# Shaping a minibinder against a bacterial pPIWI-associating nuclease domain protein

Target sequence: MPPRRSPAQIRSQLRQAQSRARSNQQKLNQAIRNYNRQVDKVNASRRKFVNEYNAAVRQYNRSVDAFNREQKRRAATARTNRSRLEQELRRLDRATTSRTVRTEFRTSVDSLAASAARFQDGHSAAWSTTDLGDLLQGEAANSVATLSALLTDEEVPDGDPEQVQQSMLRDVLEELDPEIGARWTGALFALNPANPDAARHFCTSAREMLADVLDRLAPSEVVEQDDPSCDRTPQGTVSRRARIHFCLKQGGVTDRALEDFAEEDIKNVLALFQEFNSATHGRSGKFNLGQLGALKRRVEDAIYFIMRLGTAPIG

Starting binder sequence: DLDIYRNLLFLLGKFLGAFAKFMGGSDKKKVDKIVDKFFKDVEKADSKKEFLKALKKFLKELKKFLENN

Co-folded model of the target and the binder:
């Protein structure tokens, strides 16, 4: 038989067991408190991330709403401009253009106007290949209209200089980047008939604006992080094509022909400005207020196009 | 200055050629032929009126191409 413990030994062993149990419960309680603090840290980080994400979504939705309001205003203007385009077709007919040439020009203008009207149909910012095709038809129409305005000797009577300086893009560009918004405001200020160098000043600023908007929507660091093997210039910098590819990819489109077209559109708009800078040689130029308005509108449409490339729709 | 308009029309021809290839599918050789004819007309042109005539002819041929494709 094992030795019987004394009542004092039993009491002493019981006190030691109780002390160990209290110590172990204190350790467990501390471990629970530590776990709860870690959970609270993770939950706080998650809430901060969700709040930042929701704020970014709200800012994007405000930008989309501003574009949609502008599209509704442009739809009304496009209906008026469609009637004016039909009047211009009749004026070209009266200018002794052959009946065949008249019919061809009218049909081309009608096709471009129909594309612009379809774009103005109030579709959401969501992209599809058809929606992007319509946007690119709009850019083709814009380029033809600009060239037609520059090639005709007809002046726009009763131009309001202050109206040429107005733009609905100011708020959207300031929301994108306040420095870009300020540069746009400065570019618009150059569009003044009292400015003997208005066309050159505007075109120089507008060329920089188009590059800045694309760079802001597709920054080099973000493009490189998305695709370390992205297309690059001979100097090793991220190419315009790579930025366009990134923007289209964010919109769920990776069509090579669409990338080629978008790059060519931007190149032609930039080259338009370079030709104007070169041809004016610092003179006031020979552009009337209507031609300055056409150049401004071409730039606005190009900025809108670039922003549509970079503002991917969310589901 | 006619050279500014000539250069702008070359740029437009290149751009609308790319547009027609995108909208008209895979018949790139037909588009290139239309664009090349436009460039010849632009090189020969000596006035804004001749430039406008070249542009109208080019748009007609692009419209035909897009309607058939």
């Amino acid at each position: 038989m094992p030795p019987r413990r004394s009542p004092a030994q039993i009491r002493s062993q019981l006190r030691q067991a109780q002390s160990r149990a209290r110590s172990n419960q204190q350790k467990l309680n501390q471990a629970i408190r530590n776990y709860n603090r870690q959970v609270d840290k993770v939950n706080a980080s998650r809430r901060k991330f969700v709040n930042e994400y929701n704020a970014a979504v709200r800012q994007y939705n405000r930008s989309v709403d501003a574009f949609n309001r502008e599209q509704k205003r442009r739809a009304a203007t496009a209906r008026t401009n469609r009637s004016r385009l039909e009047q211009e077709l009749r004026r070209l007919d009266r200018a002794t253009t052959s009946r065949t040439v008249r019919t061809e020009f009218r049909t081309s203008v009608d096709s471009l106007a129909a594309s612009a009207a379809r774009f103005q149909d109030g579709h959401s910012a969501a992209w599809s290949t058809t929606d992007l095709g319509d946007l690119l038809q709009g850019e083709a129409a814009n380029s033809v209209a600009t060239l037609s305005a520059l090639l005709t000797d007809e002046e726009v009577p009763d131009g309001d200089p202050e109206q040429v300086q107005q733009s609905m893009l100011r708020d959207v560009l300031e929301e994108l980047d306040p420095e870009i918004g300020a540069r746009w405001t400065g570019a618009l200020f150059a569009l003044n008939p009292a400015n003997p160098d208005a066309a050159r000043h505007f075109c120089t600023s507008a060329r920089e604006m188009l590059a800045d908007v694309l760079d802001r929507l597709a920054p080099s660091e973000v493009v490189e992080q998305d695709d370390p093997s992205c297309d690059r210039t001979p100097q090793g910098t991220v190419s315009r094509r790579a930025r366009i590819h990134f923007c289209l990819k964010q919109g769920g489109v990776t069509d090579r022909a669409l990338e080629d077209f978008a790059e060519e559109d931007i190149k032609n708009v930039l080259a338009l400005f370079q030709e104007f800078n070169s041809a004016t040689h610092g003179r006031s130029g020979k552009f009337n207020l209507g031609q300055l308005g056409a150049l401004k509108r071409r730039v606005e449409d190009a900025i809108y196009f670039i922003m549509r490339l970079g503002t991917a729709p969310i589901g | 200055d006619l050279d500014i308009y000539r250069n702008l029309l070359f740029l437009l021809g290149k751009f609308l050629g790319a547009f027609a290839k995108f909208m008209g599918g895979s018949d790139k050789k037909k588009v290139d032929k239309i664009v090349d004819k436009f460039f010849k007309d632009v090189e020969k042109a000596d006035s804004k009126k001749e430039f406008l005539k070249a542009l109208k002819k080019f748009l007609k041929e692009l419209k035909k191409f897009l309607e058939n494709n």

The target is a bacterial protein annotated as containing a predicted pPIWI-associating nuclease domain. Nothing here is measured: all structures and effects on binding are computed.

The site is mostly helical. It combines hydrophobic target residues, including L136, A140, L147, L151 and F261, with polar ones such as E264, N268 and E275. The starting binder lays its first helix along this surface, from I4 to F22, while its third helix adds contacts that include a salt bridge from K48 to target D153. The binder has 69 residues; below, numbers up to 69 belong to it and higher numbers to the target.

## 1. L11S

Introduced into the starting binder, L11S is predicted to improve binding. The leucine rests against target A271, whereas the serine forms a hydrogen bond with target N268. Binder K48 also settles against D153. A small hydroxyl group plausibly suits the nearby asparagine amide better than a hydrocarbon does. L11S is carried forward.

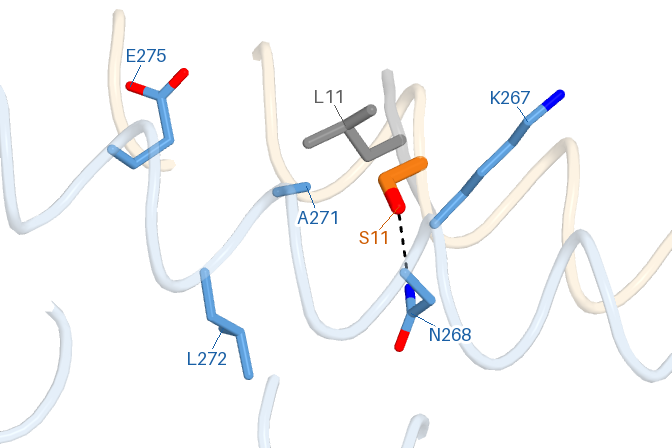
L11S, with the old side chain in gray, the new one in orange and target residues, including N268 and A271, in blue. The close-ups each come from a single predicted structure, whose polar contacts are dashed; the discussion ignores those that don't recur across predictions.

## 2. L12V/K14V/F15Y

With L12V/K14V/F15Y, predicted affinity worsens relative to the best design so far. Binder V12 keeps target L147 but no longer reaches S143. Y15 gains a hydrogen bond to D265 and loses E264, while position 14 moves from grazing E264 to meeting F105, S108 and V109.

The binder shifts, separating its F19 from target F261 and its F22 from L258. These losses may outweigh the new hydrogen bond, although no single change can be blamed. The variant is dropped.

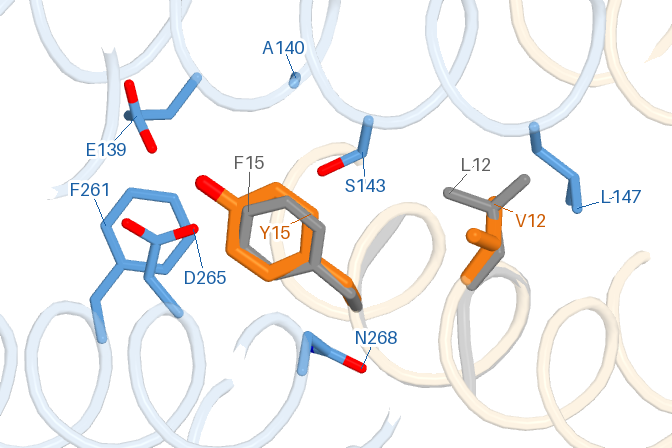
F15Y and L12V near target S143, L147, F261 and D265, with the old binder overlaid on the new pose.

## 3. I4E/S11I/A18S

I4E/S11I/A18S greatly weakens modelled binding, and no reliable bound arrangement emerges. Beforehand, binder I4 brushes target E275, S11 bonds to N268, and A18 lies against F261 and E264. An isoleucine side chain cannot make the serine's hydrogen bond, and glutamate may be repelled by E275, but both explanations remain inferences. None of the changes is kept.

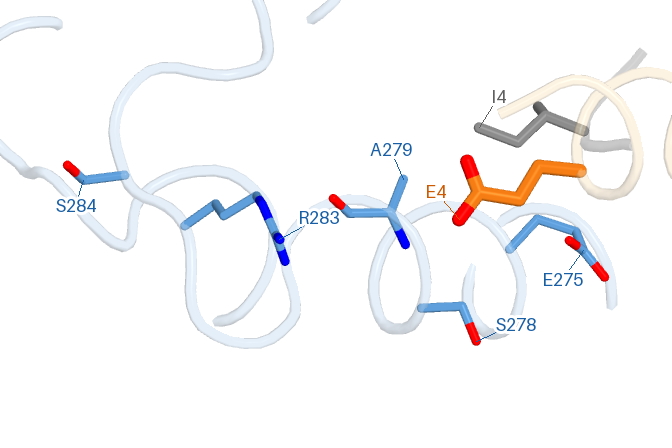
I4E beside target E275, A279 and R283.

## 4. L9Y/L55V/K60W

Swapped into the best design so far, L9Y/L55V/K60W is expected to impair binding severely. Binder L9 normally contacts target L147, L55 only skims L151, and K60 has no consistent partner. The variant cannot be placed with confidence, so there are no new contacts to explain the loss. Crowding by tyrosine near L147 is one possibility. The variant is set aside.

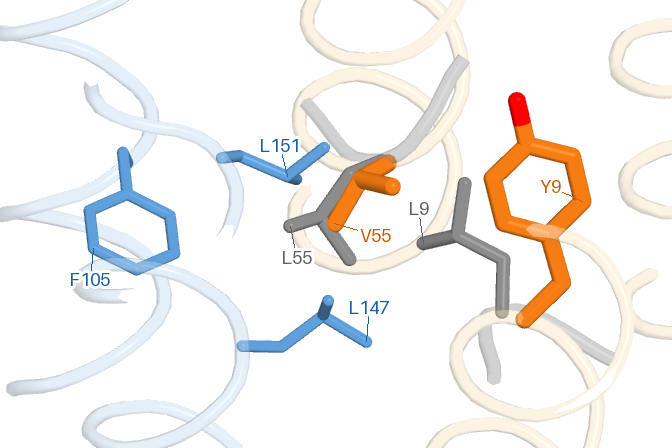
L9Y and L55V, overlaid on the earlier pose, with target F105, L147 and L151.

## 5. L12K/K48I/L66M

According to the prediction, L12K/K48I/L66M probably lowers affinity sharply. The bound position becomes uncertain, but the old contacts suggest two costs. Lysine brings a charge to where binder L12 meets target S143 and L147, and isoleucine cannot preserve the K48 salt bridge to D153. Binder L66 has no regular target contact to lose. These changes are discarded.

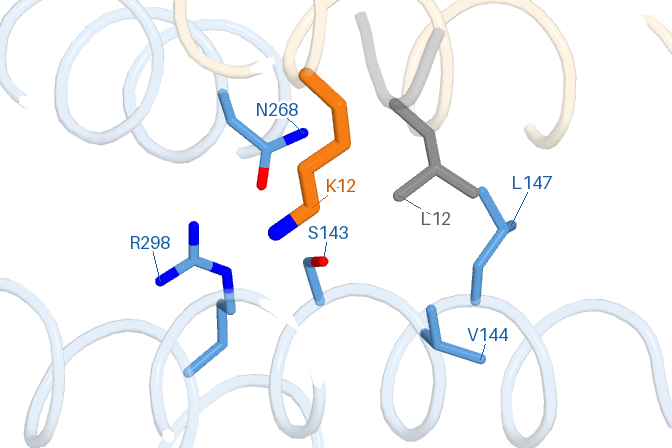
L12K, overlaid on the earlier pose, near target S143, V144 and L147.

## 6. L55R

Introduced alone, L55R is predicted to impair binding greatly. Binder L55 makes only glancing contact with target L151, yet arginine leaves no dependable model of the complex. So slight a contact does not explain so large an effect. The leucine may instead help hold the binder's helices together, a job poorly suited to a long, charged side chain. L55 stays.

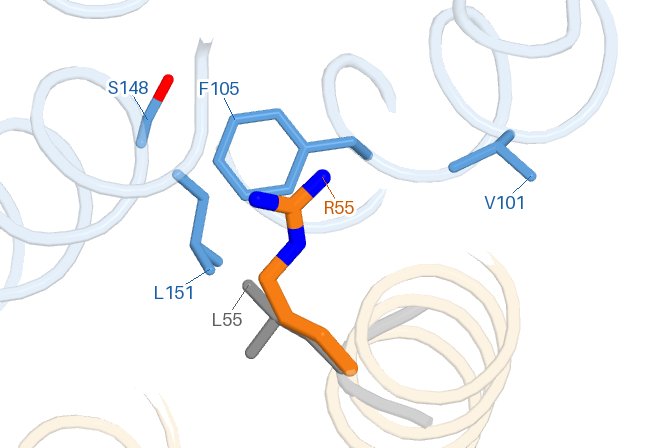
L55R, overlaid on the earlier pose, with target V101, F105, S148 and L151.

## 7. L8V/S11A/L12F

For L8V/S11A/L12F, computed affinity is much worse. Binder L8 ordinarily spans target L147, A271, L272 and E275, with L12 alongside on S143 and L147. The variant has no trustworthy placement. Valine may be too short and phenylalanine too bulky, while alanine removes the hydroxyl that bonds to N268. Their effects cannot be separated, and all are dropped.

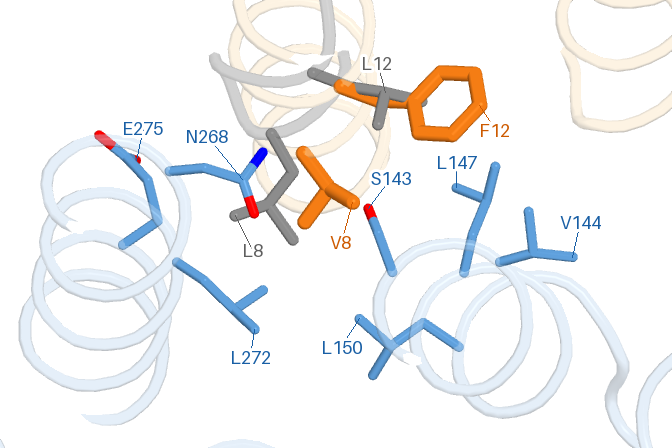
L8V and L12F among target S143, L147, L272 and E275.

## 8. A18N/F19V/L55F

A18N/F19V/L55F strongly weakens predicted binding. Binder A18 and F19 both touch target F261 beforehand, and F19 also covers L136 and A140. Where the variant would sit is unclear. Removing the ring at 19 could leave this hydrophobic patch poorly covered, though the larger residues at 18 and 55 may also contribute. The best design so far still carries only L11S.

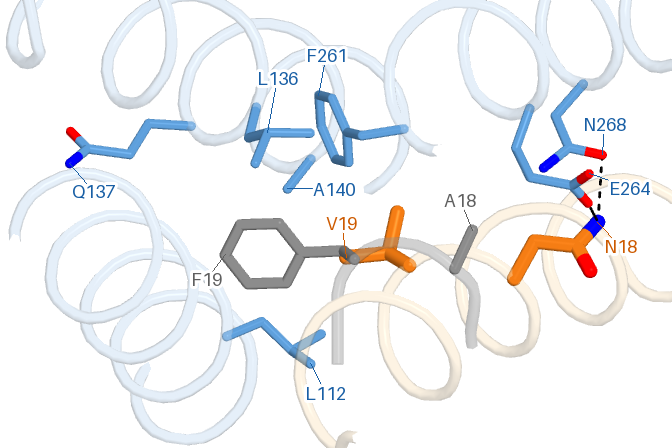
F19V and A18N near target L136, A140, F261 and E264.

## 9. I4M/F15V

Placed in the best design so far, I4M/F15V boosts modelled binding. Where binder I4 merely grazes target E275, the longer, flexible methionine lies against both E275 and F276. V15 retains F261, E264 and N268 but gives up the phenylalanine's contacts with E139, A140, S143 and D265.

The binder repositions, bringing K14 against target E264 and A18 against D260, while K48 loses its packing with D153. A smaller residue at 15 may let the helix seat better, or methionine may supply the gain. Both changes are carried forward.

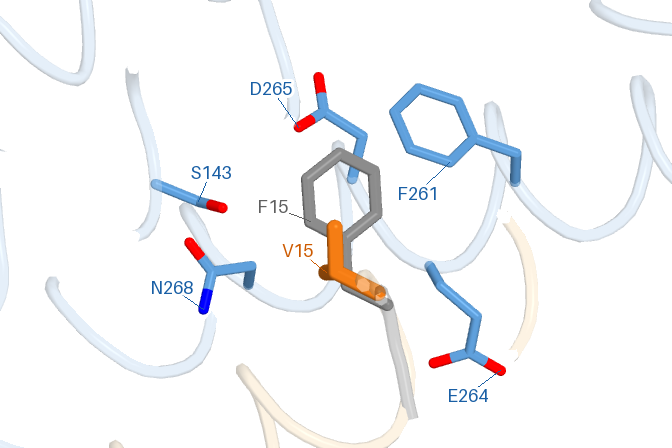
F15V with target S143, F261, E264 and N268, the old binder overlaid on the new pose.

## 10. F19Y/F22Y/L52K

By the model's estimate, F19Y/F22Y/L52K probably raises affinity. The tyrosines keep the phenylalanines' target partners: L136, Q137, A140 and F261 for position 19, and L136, D255, A257 and L258 for position 22. Binder K52 reaches target L92 and L151, whereas L52 has no lasting contact.

Tyrosine preserves the ring while adding a hydroxyl that may suit the patch's polar rim, and lysine's long carbon chain can lie against leucines. Which change matters most is unresolved, and all three are kept.

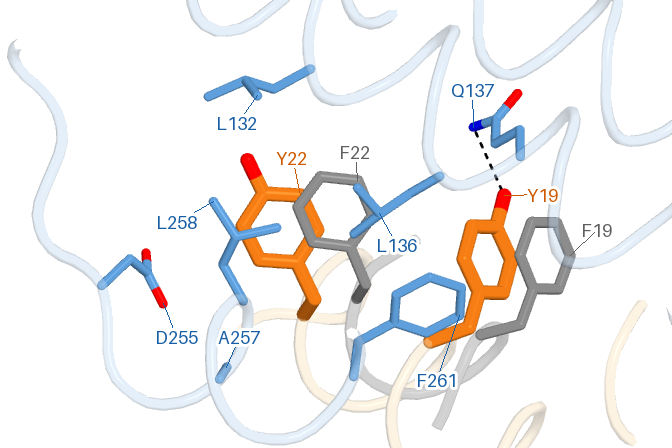
F19Y and F22Y with target L136, Q137, D255, L258 and F261.

## 11. L16V/M23E

When introduced into this binder, L16V/M23E has essentially no predicted effect on binding. Binder L16 sits against target A140 and V144, while the shorter valine only brushes these and S143. Position 23, previously without a stable partner, now lightly touches R118 and G133. A weak attraction to the arginine might offset looser packing, or both changes may matter little. Neither is adopted.

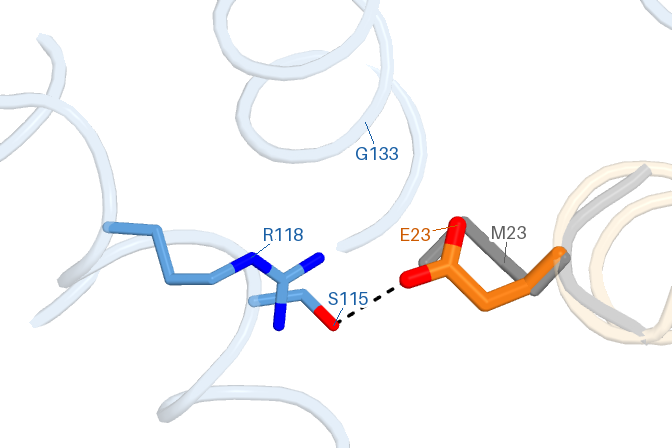
M23E near target S115, R118 and G133, with the old binder overlaid on the new pose.

## 12. F51V

With F51V, expected affinity falls. The binder's phenylalanine reaches target L151, but valine makes no consistent target contact. Binder M4 also loses F276, suggesting that the effect extends to the first helix. This isolated change argues for a large hydrophobic side chain at 51, and F51 is retained.

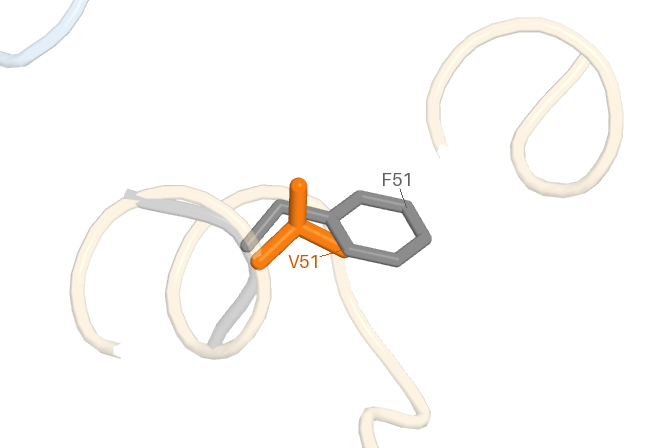
F51V, with the old binder overlaid on the new pose and no target residue near enough to draw.

## 13. L12H

L12H greatly weakens computed binding. The leucine fits against target S143, V144 and L147. Histidine forms hydrogen bonds with N268 and with the side chain and backbone of S143, and touches T146 and L147. However, it loses V144, and binder L8 loses L147.

The new bonds apparently fail to repay the cost of burying a polar ring and disturbing hydrophobic packing. Extra hydrogen bonds need not make a better interface. L12 stays.

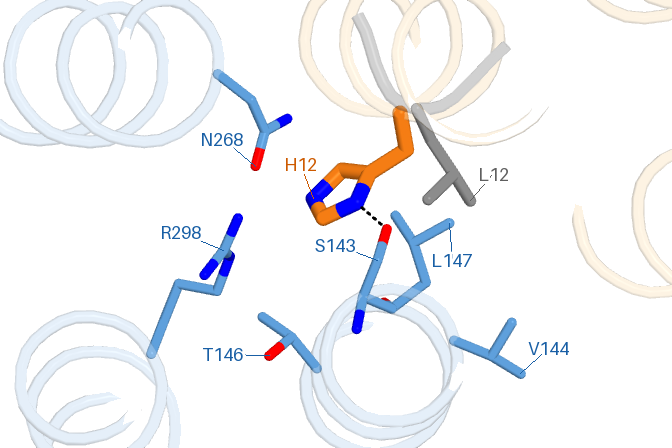
L12H among target S143, V144, T146, L147 and N268.

## 14. A18F/Y22I

Swapped into the best design so far, A18F/Y22I is predicted to impair binding. Binder A18 touches only target F261, while phenylalanine also meets the acidic D260 and E264. I22 keeps L136, A257 and L258 but trades D255 for F119 and F261, and the binder shifts. Bulk at 18 may displace the helix, although losing the ring at 22 could matter too. The variant is dropped.

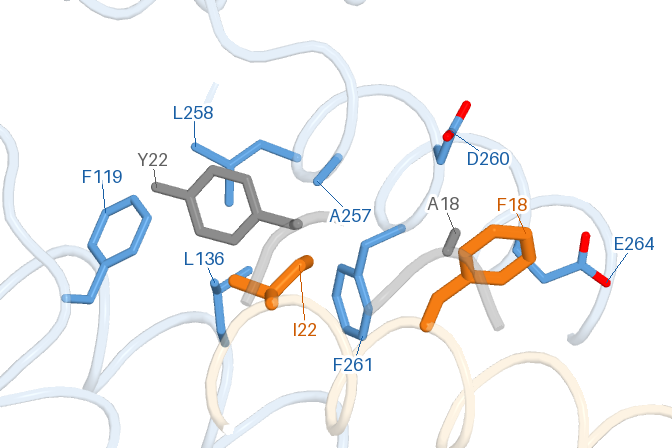
Y22I and A18F with target F119, L136, D260, F261 and E264.

## 15. A18L/M23L

In the model, A18L/M23L probably lowers affinity by a wide margin. Binder L18, like F18, extends beyond target F261 to D260 and E264. L23 finds S115, A116 and F119, where methionine has no steady partner. Binder Y19 gains packing and a hydrogen bond to the backbone of L112, and Y22 gains F119, but M4 loses E275.

These mostly added contacts do not readily explain the loss. Hydrophobic bulk beside the acidic residues is again a suspect. Neither change is kept.

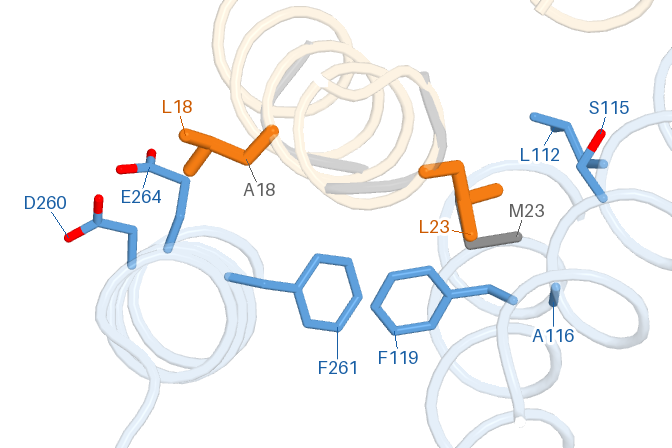
M23L and A18L near target S115, F119, F261 and E264, with the old binder overlaid on the new pose.

## 16. A18M/F51E

Introduced together, A18M/F51E is expected to impair binding severely, and no convincing complex results. Methionine enlarges the small binder residue facing target F261, while glutamate replaces the ring against L151 with a charge. Both could contribute, in keeping with earlier variants at these positions. This variant is set aside.

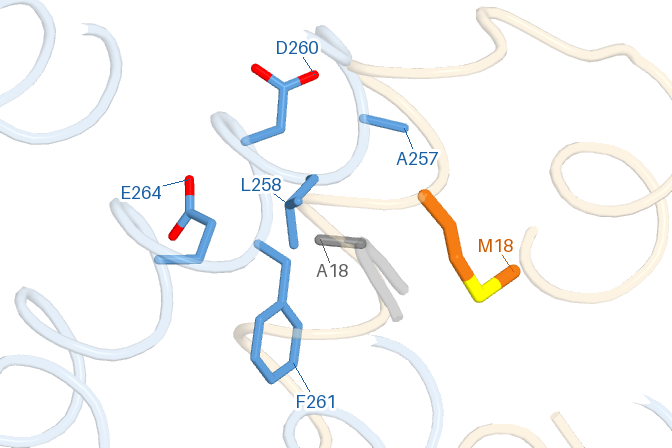
A18M, overlaid on the earlier pose, with target A257, D260, F261 and E264.

## The resulting design and what the target wants

The best design overall carries I4M/L11S/F15V/F19Y/F22Y/L52K. It is predicted to bind far better than the starting binder, and its interface is modelled with confidence.

Final sequence: DLDMYRNLLFSLGKVLGAYAKYMGGSDKKKVDKIVDKFFKDVEKADSKKEFKKALKKFLKELKKFLENN

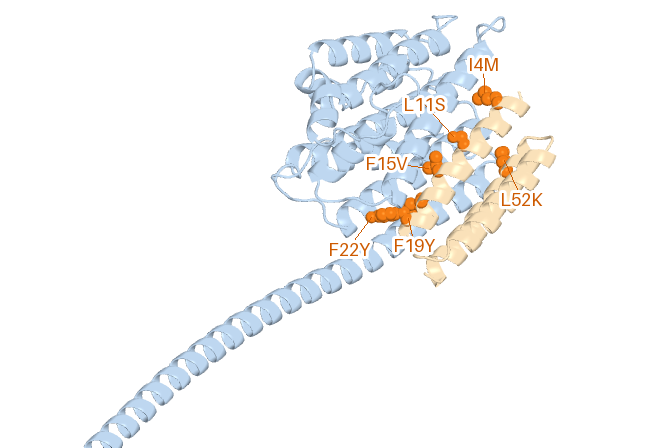
The final complex, with the target in pale blue, the binder in pale orange and side chains that differ from the start as orange spheres.

The predictions favor a first helix with a closely fitted hydrophobic face. Binder leucines 8, 9 and 12 gather around target L147, and aromatic residues at 19 and 22 cover the patch around L136, L258 and F261. Methionine at 4 and valine at 15 are favored as a pair, and the two tyrosines in combination with K52. Polar side chains fit where they find a partner without disturbing the packing, as binder N7 does with target E275 and S11 with N268.

On the third helix, the favored design keeps a large hydrophobic residue at 51 against target L151, lysine at 48 opposite D153, and leucine at 55. The predictions argue most directly against histidine at 12, arginine at 55 and shrinking 51 to valine. They also favor keeping alanine at 18: every larger replacement fares worse, although always in the company of other changes.